# Side-chain changes in a minibinder against a bacterial DUF5655 domain

The surface covered by the binder was mostly helical. It ran from the N-terminal helix of the target, a bacterial DUF5655 domain-containing protein, across neighbouring helices to an adjoining loop. A 70-residue minibinder lay against it, making contact through its own two helices.

Target sequence: MDQAAKTMIENLHKKTGKSLDEWISIVKKENFAKHGEILKYLKTNHDFTHGFANLVALKTLKSDAGSVNETDELITKQYKGKEHFLPLFEKLKKEISAFGKDVEFAPKNSYVSVRRKKQFALLVPATKTRYEVGINLKGQEPKGILELDTKSSGMVSHRVMIINPEEQYSKELINWLKKAYEAAG

Starting binder sequence: DIEEFLEEEAELLVKDLSKEFGITYIRFRVEDGKLEDFTALTPADEDVFDFIKEEVKESVEELAEDLEEN

The predicted pose of the binder on its target:
């Protein structure tokens, strides 16, 4: 879940007194079939603004899809036109999964969040020619392939850029990811 | 008109989401039931902009789908 989505969900709880999951449960009991019906219900019956009503409505409709189907659709969308990075993604997923049974991969719209108790890495098909591995090691001095992440998002502290996976996939990368995994525990 | 309805709904959503995150000056169009040319005219946090764009895109697509049930 990206930071903007987390902020919106937190604000929903703050303003309404109920969590997103609680609202989804409430809306599901009504058995609406259409997005517009859910919007109208929330705005009319619960005084939602359009933005919060839309958030709940979209999540309610998507919660009926299996998590596997949602995951496959998000990955397919992320890698459209970037399919040459799919072997890299699968290899990274395999190696990171081996760190421990508590590793979770959470696909988002434009990246995959890698989590333990908290997010420790991002797998990002950034452009058609550039792949980025975000790594959360706050306080770590940049070293070797590990660079500081200079983006304003704050989601991770560091990154590793990969343009040519066959030349740039390395044990060093896996070692940095392992350190981030251990720090997230 | 279907496209006018979709644009009105998208504009309401953009207004609310922009207010929530403090972003201004988002421009867009709706053509053939799809969101087009969604652009921030001022610098914006990429994560916030991408979130808003995706929420508006999905909203427009779902509303268009609702209207095609005849």

Each step applied one or more swaps to the template, meaning the best design up to that point, and was compared with it. All structures and effects described here were computed, with each predicted complex judged at its interface, and none was measured. Swaps always refer to the binder, and target residues are identified as such.

## 1. L13R+D45E+F51L+E62D

In the starting design, L13 lay against target H50 and N54, F51 covered target A4, A5 and M8, and E62 rested on target H35 and L61. The loop residue D45 had no lasting contact. Together, the swaps were predicted to impair binding severely, and the variant could not be placed reliably on the target. A new charge at position 13 or a smaller side chain over the nonpolar patch at 51 might have been responsible, but neither was tested alone.

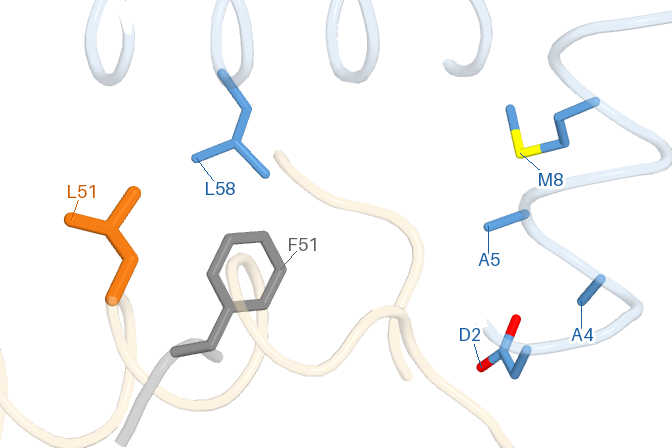
F51L near target A4, A5, M8 and L58, with the old side chain in gray, the new one in orange and target residues in blue. In every panel, a dashed line is a polar contact in that particular model; the text goes by what most predictions agree on, which may be fewer bonds.

## 2. L17F+F21Y+E54T+E62M

L17 touched target M8, and F21 sat over target A4, T7 and M8. On the second helix, E54 met target N109 and E62 met target H35 and L61. The variant came out far behind in the prediction.

F17 still reached M8, T54 lay against target K108, and M62 added target L58 to its partners. Y21, however, exchanged its packing for a hydrogen bond to the A4 backbone, while binder D47 lost its own bond there. Binder E9 gained one to target H50. The lost nonpolar cover at position 21 was a plausible cost, though the other swaps could have contributed.

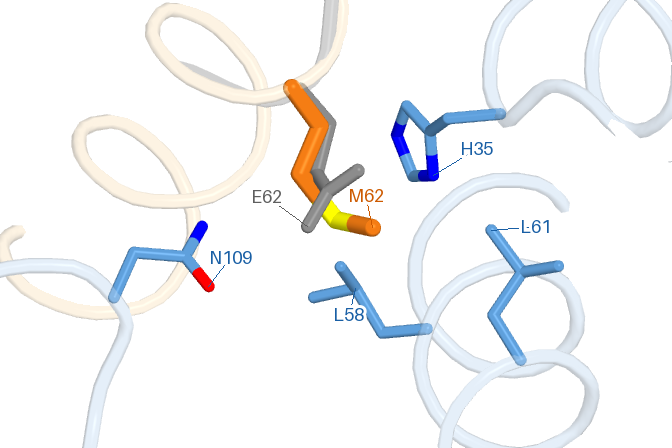
E62M with target H35, L58, L61 and N109.

## 3. L12F

L12, on the first helix, leaned on target H50. Replacing it with phenylalanine was expected to reduce affinity. F12 kept the same partner and found no other, so the contacts offered little explanation; the larger, rigid ring may have fitted less well beside the histidine.

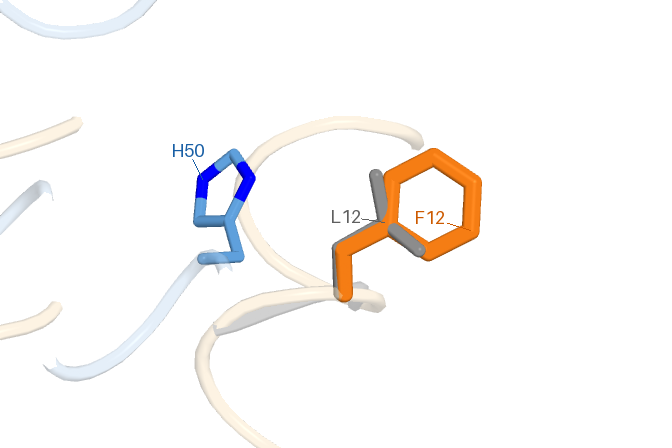
L12F beside target H50.

## 4. D66A

Near the end of the second helix, D66 lay against target K34 and H35 and hydrogen-bonded to the backbone of target H35 and G36. The alanine variant was predicted to bind far worse, and no trustworthy complex emerged. A carboxylate is well suited to accepting hydrogen bonds from exposed backbone amides at the start of a helix, which a methyl group cannot do. D66 therefore probably anchored this end of the binder.

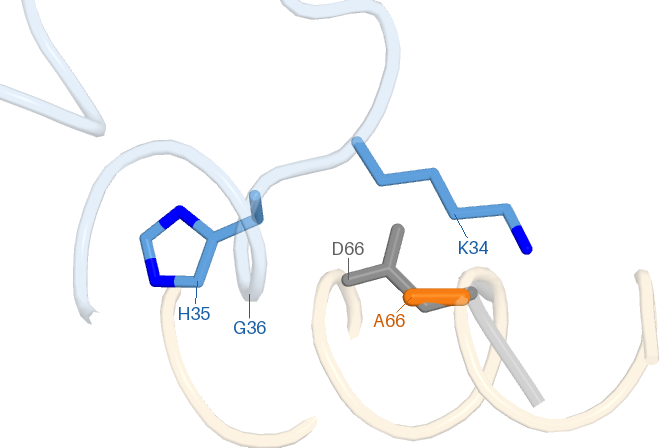
D66A with target K34, H35 and G36, the variant laid onto the earlier design's pose.

## 5. E20H+D45G+E62R+D66T

E20 touched target M8 and N11, hydrogen-bonded to N11 and formed a salt bridge with target K15. E62 and D66 flanked target H35, while D45 had no regular partner. The combination was predicted to be very harmful, again leaving the binder's position uncertain. Removing the aspartate at 66 was a likely contributor in view of step 4, although the loss of the E20 charge could also have mattered.

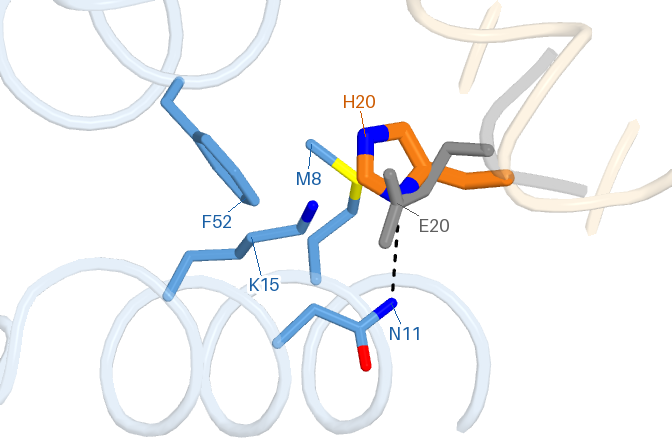
E20H with target M8, N11, K15 and F52.

## 6. L12E+L17M+V48D+K57E

L12 and L17 rested on target H50 and M8, respectively. V48 only grazed target A4, and K57 made no persistent contact. This more acidic design came out behind the template in the prediction.

E12 stayed on H50 and formed a salt bridge with target K43, M17 stayed on M8, and D48 and E57 brushed target A4 and Y111. Further salt bridges joined binder E46, E54 and E65 to target K138, K108 and K77. Meanwhile, binder E20 came away from M8 and D47 lost its bond to the A4 backbone. The added charge pairs apparently did not compensate for a looser hold on the target's N-terminal helix.

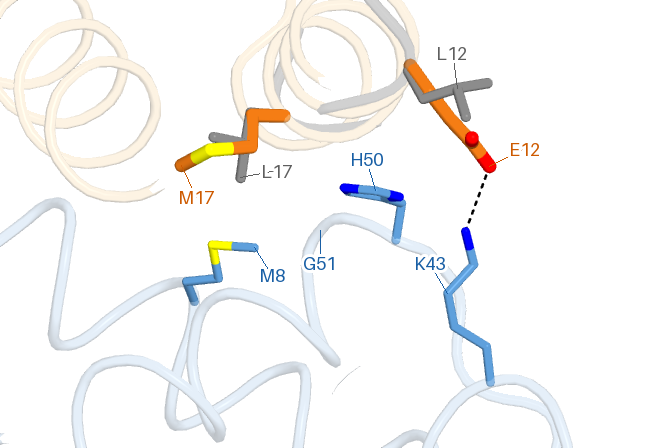
L12E and L17M with target M8, K43, H50 and G51.

## 7. E55Q

E55, in the middle of the second helix, formed a hydrogen bond with target N54. The swap to glutamine was predicted to improve binding, and the variant became the template.

Q55 kept the bond to N54, and the binder shifted on the target. Glutamine has much the same reach as glutamate, but it is neutral and can donate as well as accept hydrogen bonds. It may have been easier to bury beside target L55 and L58, although the shift meant that the gain need not have been local.

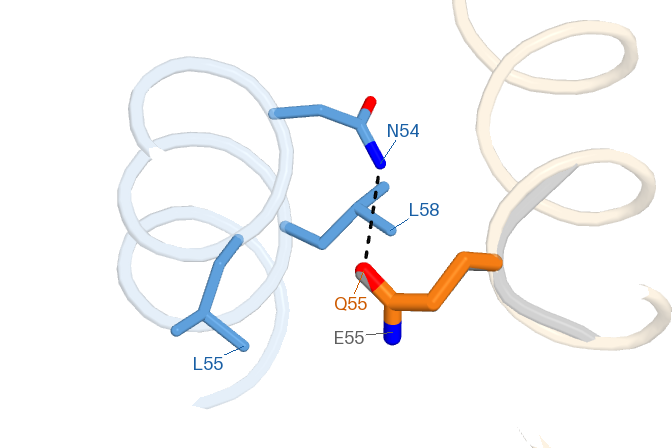
E55Q with target N54, L55 and L58.

## 8. E9M

E9 sat at the margin of the interface, in glancing contact with target L39 and H50. Methionine here was expected to reduce affinity sharply. M9 only skimmed H50, and binder E62 lost its contact with target L61. These small changes did not account for so large an effect.

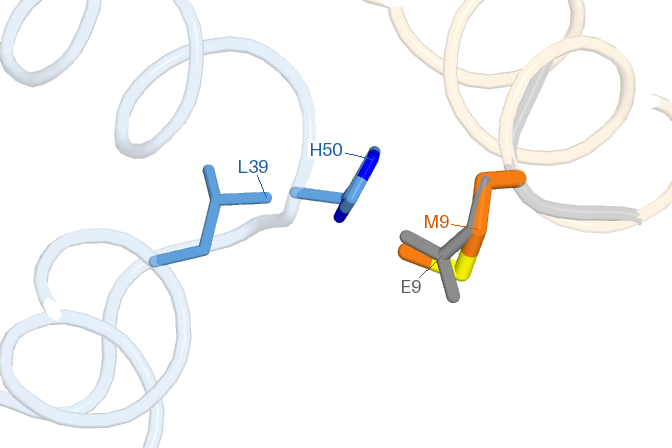
E9M near target L39 and H50.

## 9. F5Y

F5, early in the first helix, had no regular contact with the target. Adding a hydroxyl to its ring was predicted to be harmless, with no gain either. Y5 also stayed clear of the target, which probably explained the tolerance. The template kept F5.

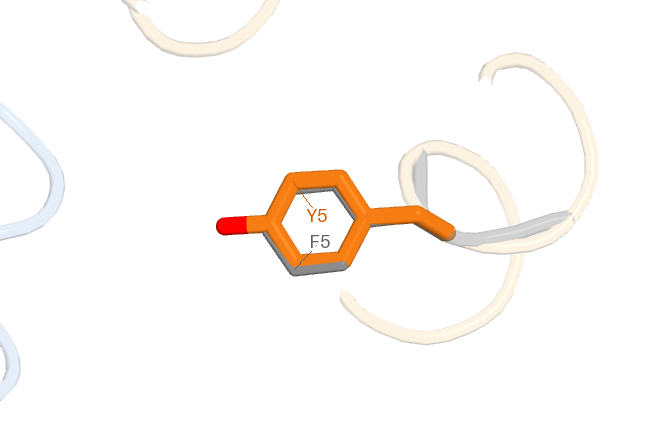
F5Y, with no target residue close enough to be drawn.

## 10. E36V

E36 belonged to the binder's second strand and lacked a consistent partner on the target. The valine variant finished level with the template in the prediction and was not retained. V36 made only faint contact with target T150, K151 and S153, presumably too little to matter.

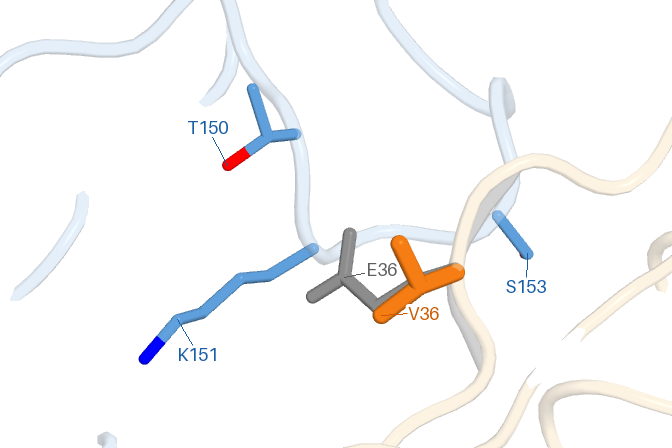
E36V near target T150, K151 and S153.

## 11. I2Y+D16S+D47E+D50M

D16 lay against target H50 and hydrogen-bonded to the backbone of target H50 and G51. D47 just reached target A4, while I2 and D50 were not engaged. Predicted affinity was essentially unchanged, so the template stood.

S16 kept the contact with H50 and the bond to G51, suggesting that a small hydroxyl could do part of the aspartate's job. E47 reached target D2 and Q3 and bonded to the Q3 backbone, but brought its charge close to that of D2. Binder Y2 and M50 remained free, while L17 and E20 gained contacts with target G51 and F52. Small gains and losses may have cancelled.

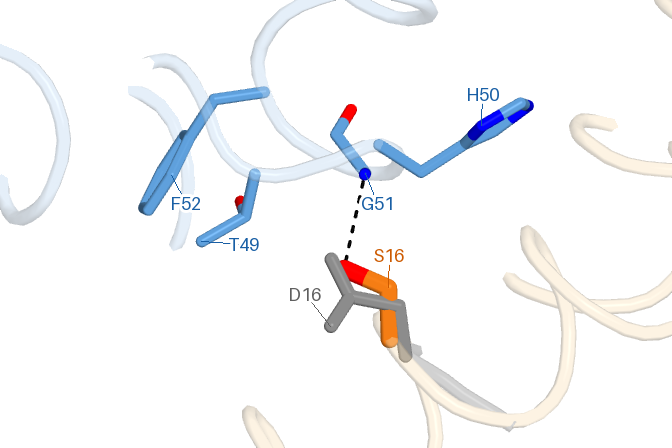
D16S with target T49, H50, G51 and F52.

## 12. F21N

The ring of F21 covered target A4, T7 and M8. With asparagine in its place, the design was predicted to bind worse. N21 retained only slight contact with A4 and M8, probably because a short polar amide could not cover this largely nonpolar helix face. Tyrosine had also lost that packing in step 2, though amid other swaps.

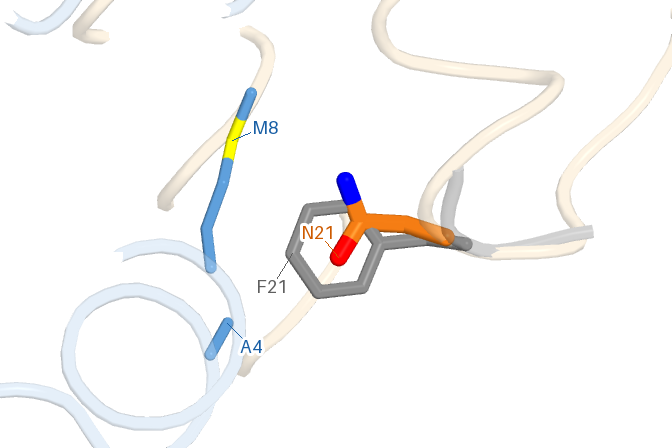
F21N with target A4 and M8.

## 13. L12I

This swap replaced the leucine resting on target H50 with its isomer. The prediction showed no appreciable difference, and L12 was kept. I12 maintained the contact, so an aliphatic side chain of the same size seemed acceptable where phenylalanine had been unfavorable.

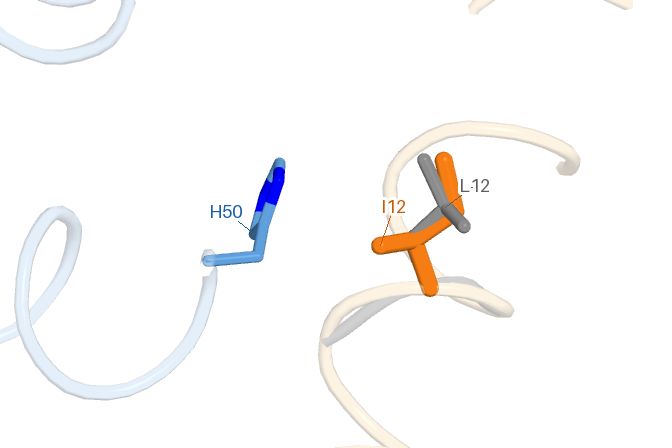
L12I beside target H50.

## 14. K57R

K57, on the second helix, had no stable partner on the target. Arginine was expected to leave affinity about where it was. R57 settled against target Y111, as a flat guanidinium group often does with an aromatic ring, but the contact was perhaps too exposed to count. The swap was not carried forward.

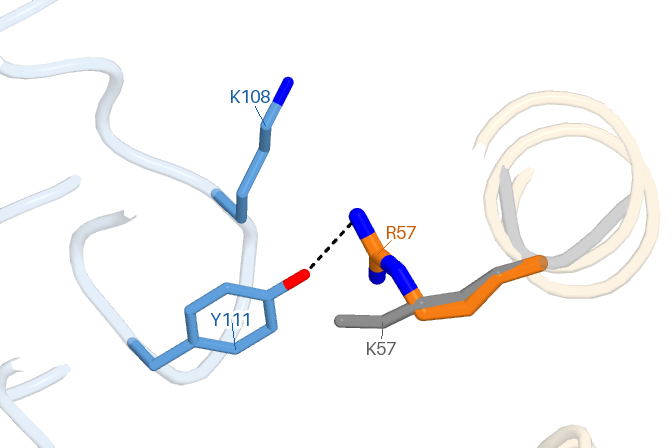
K57R with target K108 and Y111.

## 15. E8G+I23V+T24K+E61D

None of the replaced residues touched the target consistently: E8 was in the first helix, I23 and T24 in the following loop, and E61 in the second helix. The set was predicted to be helpful, and all four swaps entered the template.

G8, V23 and K24 remained out of contact, whereas D61 lay against target S110 and hydrogen-bonded to it. The shorter acid may have held its carboxylate at a better distance from this loop. That was the most visible change, but D61 was never tested alone, and the others could have acted through the binder's fold.

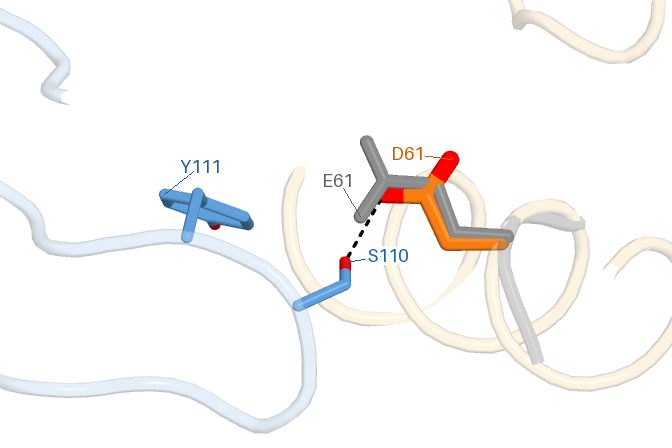
E61D with target S110 and Y111.

## 16. E54D+E58D+S59A+L63M

In the new template, E54 lay along target K108 and formed salt bridges with it and target R115. E58 rested on target L58 and paired with target K62, S59 hydrogen-bonded to target N54, and L63 touched target H35. These conservative swaps were predicted to impair binding.

D54 lost its contacts, and D58 kept L58 but not the salt bridge, suggesting that both aspartates were too short. A59 lacked the hydroxyl for the bond to N54, and M63 only brushed H35. Binder D66 also lost its packing against H35, while D16 gained some against target H50. The cost could not be assigned to any one swap.

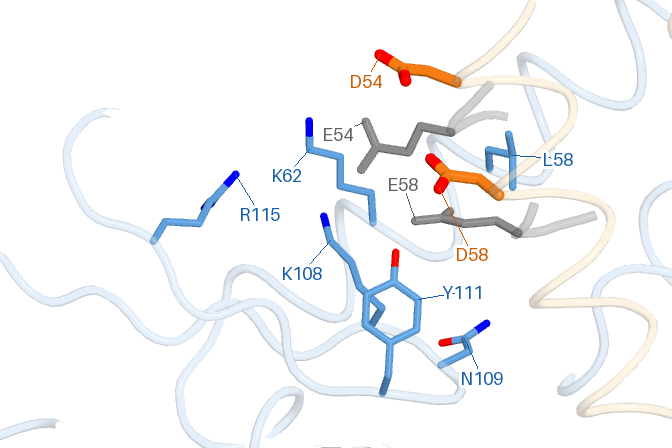
E58D and E54D with target L58, K62, K108, N109, Y111 and R115.

## 17. E62R

E62 now lay against target H35, L61 and N109, with a hydrogen bond to N109. Reversing its charge was predicted to be neutral, and the glutamate stayed. R62 lost the bond but kept those neighbours and added target L58. The long side chain seemed to matter more than its charge, which also made E62R a less likely cause of the outcome in step 5.

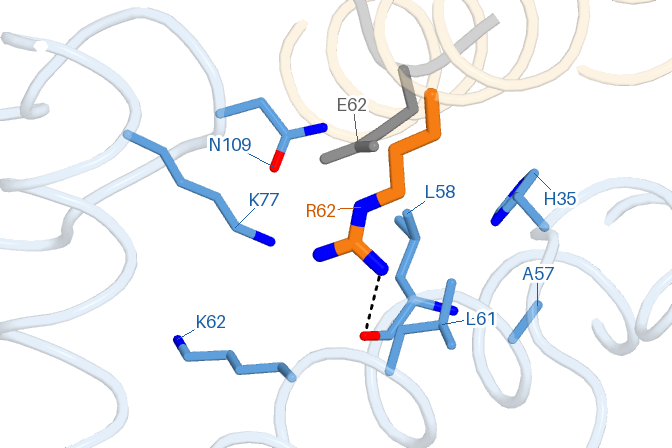
E62R with target H35, L58, L61, K62 and N109.

## 18. L12I

Isoleucine again replaced the leucine against target H50, this time in the template from step 15. The two designs came out about even in the prediction, and L12 remained. As in step 13, I12 preserved the contact, consistent with tolerance for either isomer.

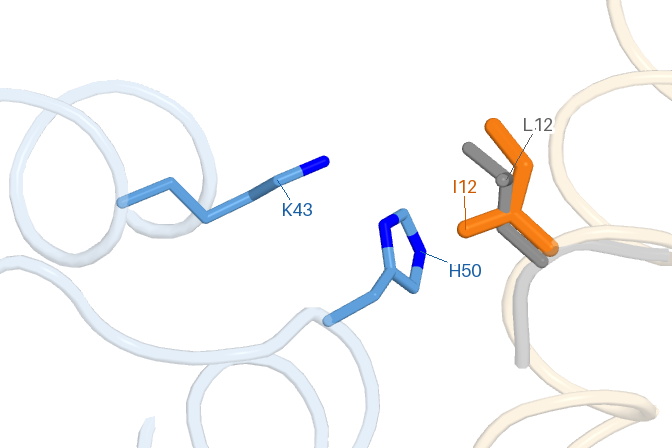
L12I with target K43 and H50.

## The final design and what the target favored

The best design was that of step 15, carrying E8G+I23V+T24K+E55Q+E61D. It was predicted to bind far better than the starting design, and its interface was modelled with confidence.

Final binder sequence: DIEEFLEGEAELLVKDLSKEFGVKYIRFRVEDGKLEDFTALTPADEDVFDFIKEQVKESVDELAEDLEEN

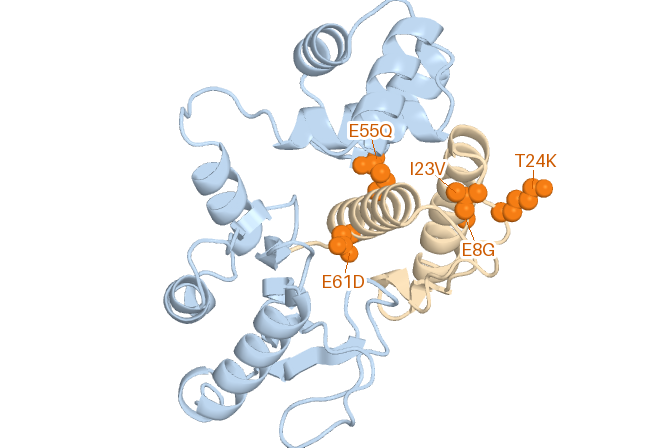
The final complex, with the target in pale blue, the binder in pale orange and side chains that differ from the start as orange spheres.

The predictions favored nonpolar cover for the target's N-terminal helix, supplied by binder L17, F21 and F51 around target A4 and M8. The evidence was most direct for F21. Beside target H50, they favored leucine or isoleucine over phenylalanine at binder position 12, with L13 alongside and a small polar residue at 16 bonding to the target backbone.

Along the binder's second helix, they favored neutral Q55 at target N54, supported by S59, and an aspartate at 66 for the backbone of target H35 and G36. Grouped swaps suggested that acids had to match the distance to their partners: glutamates at 54 and 58 for target K108, R115 and K62, and possibly the shorter aspartate at 61 for target S110. Position 62 accepted a long side chain of either charge.

The changes to avoid, on these predictions, were removing the D66 carboxylate, placing a small polar residue at 21, enlarging position 12 to phenylalanine and, for unclear reasons, replacing E9 with methionine. Extra salt bridges or light contacts at the rim were not enough to improve predicted binding.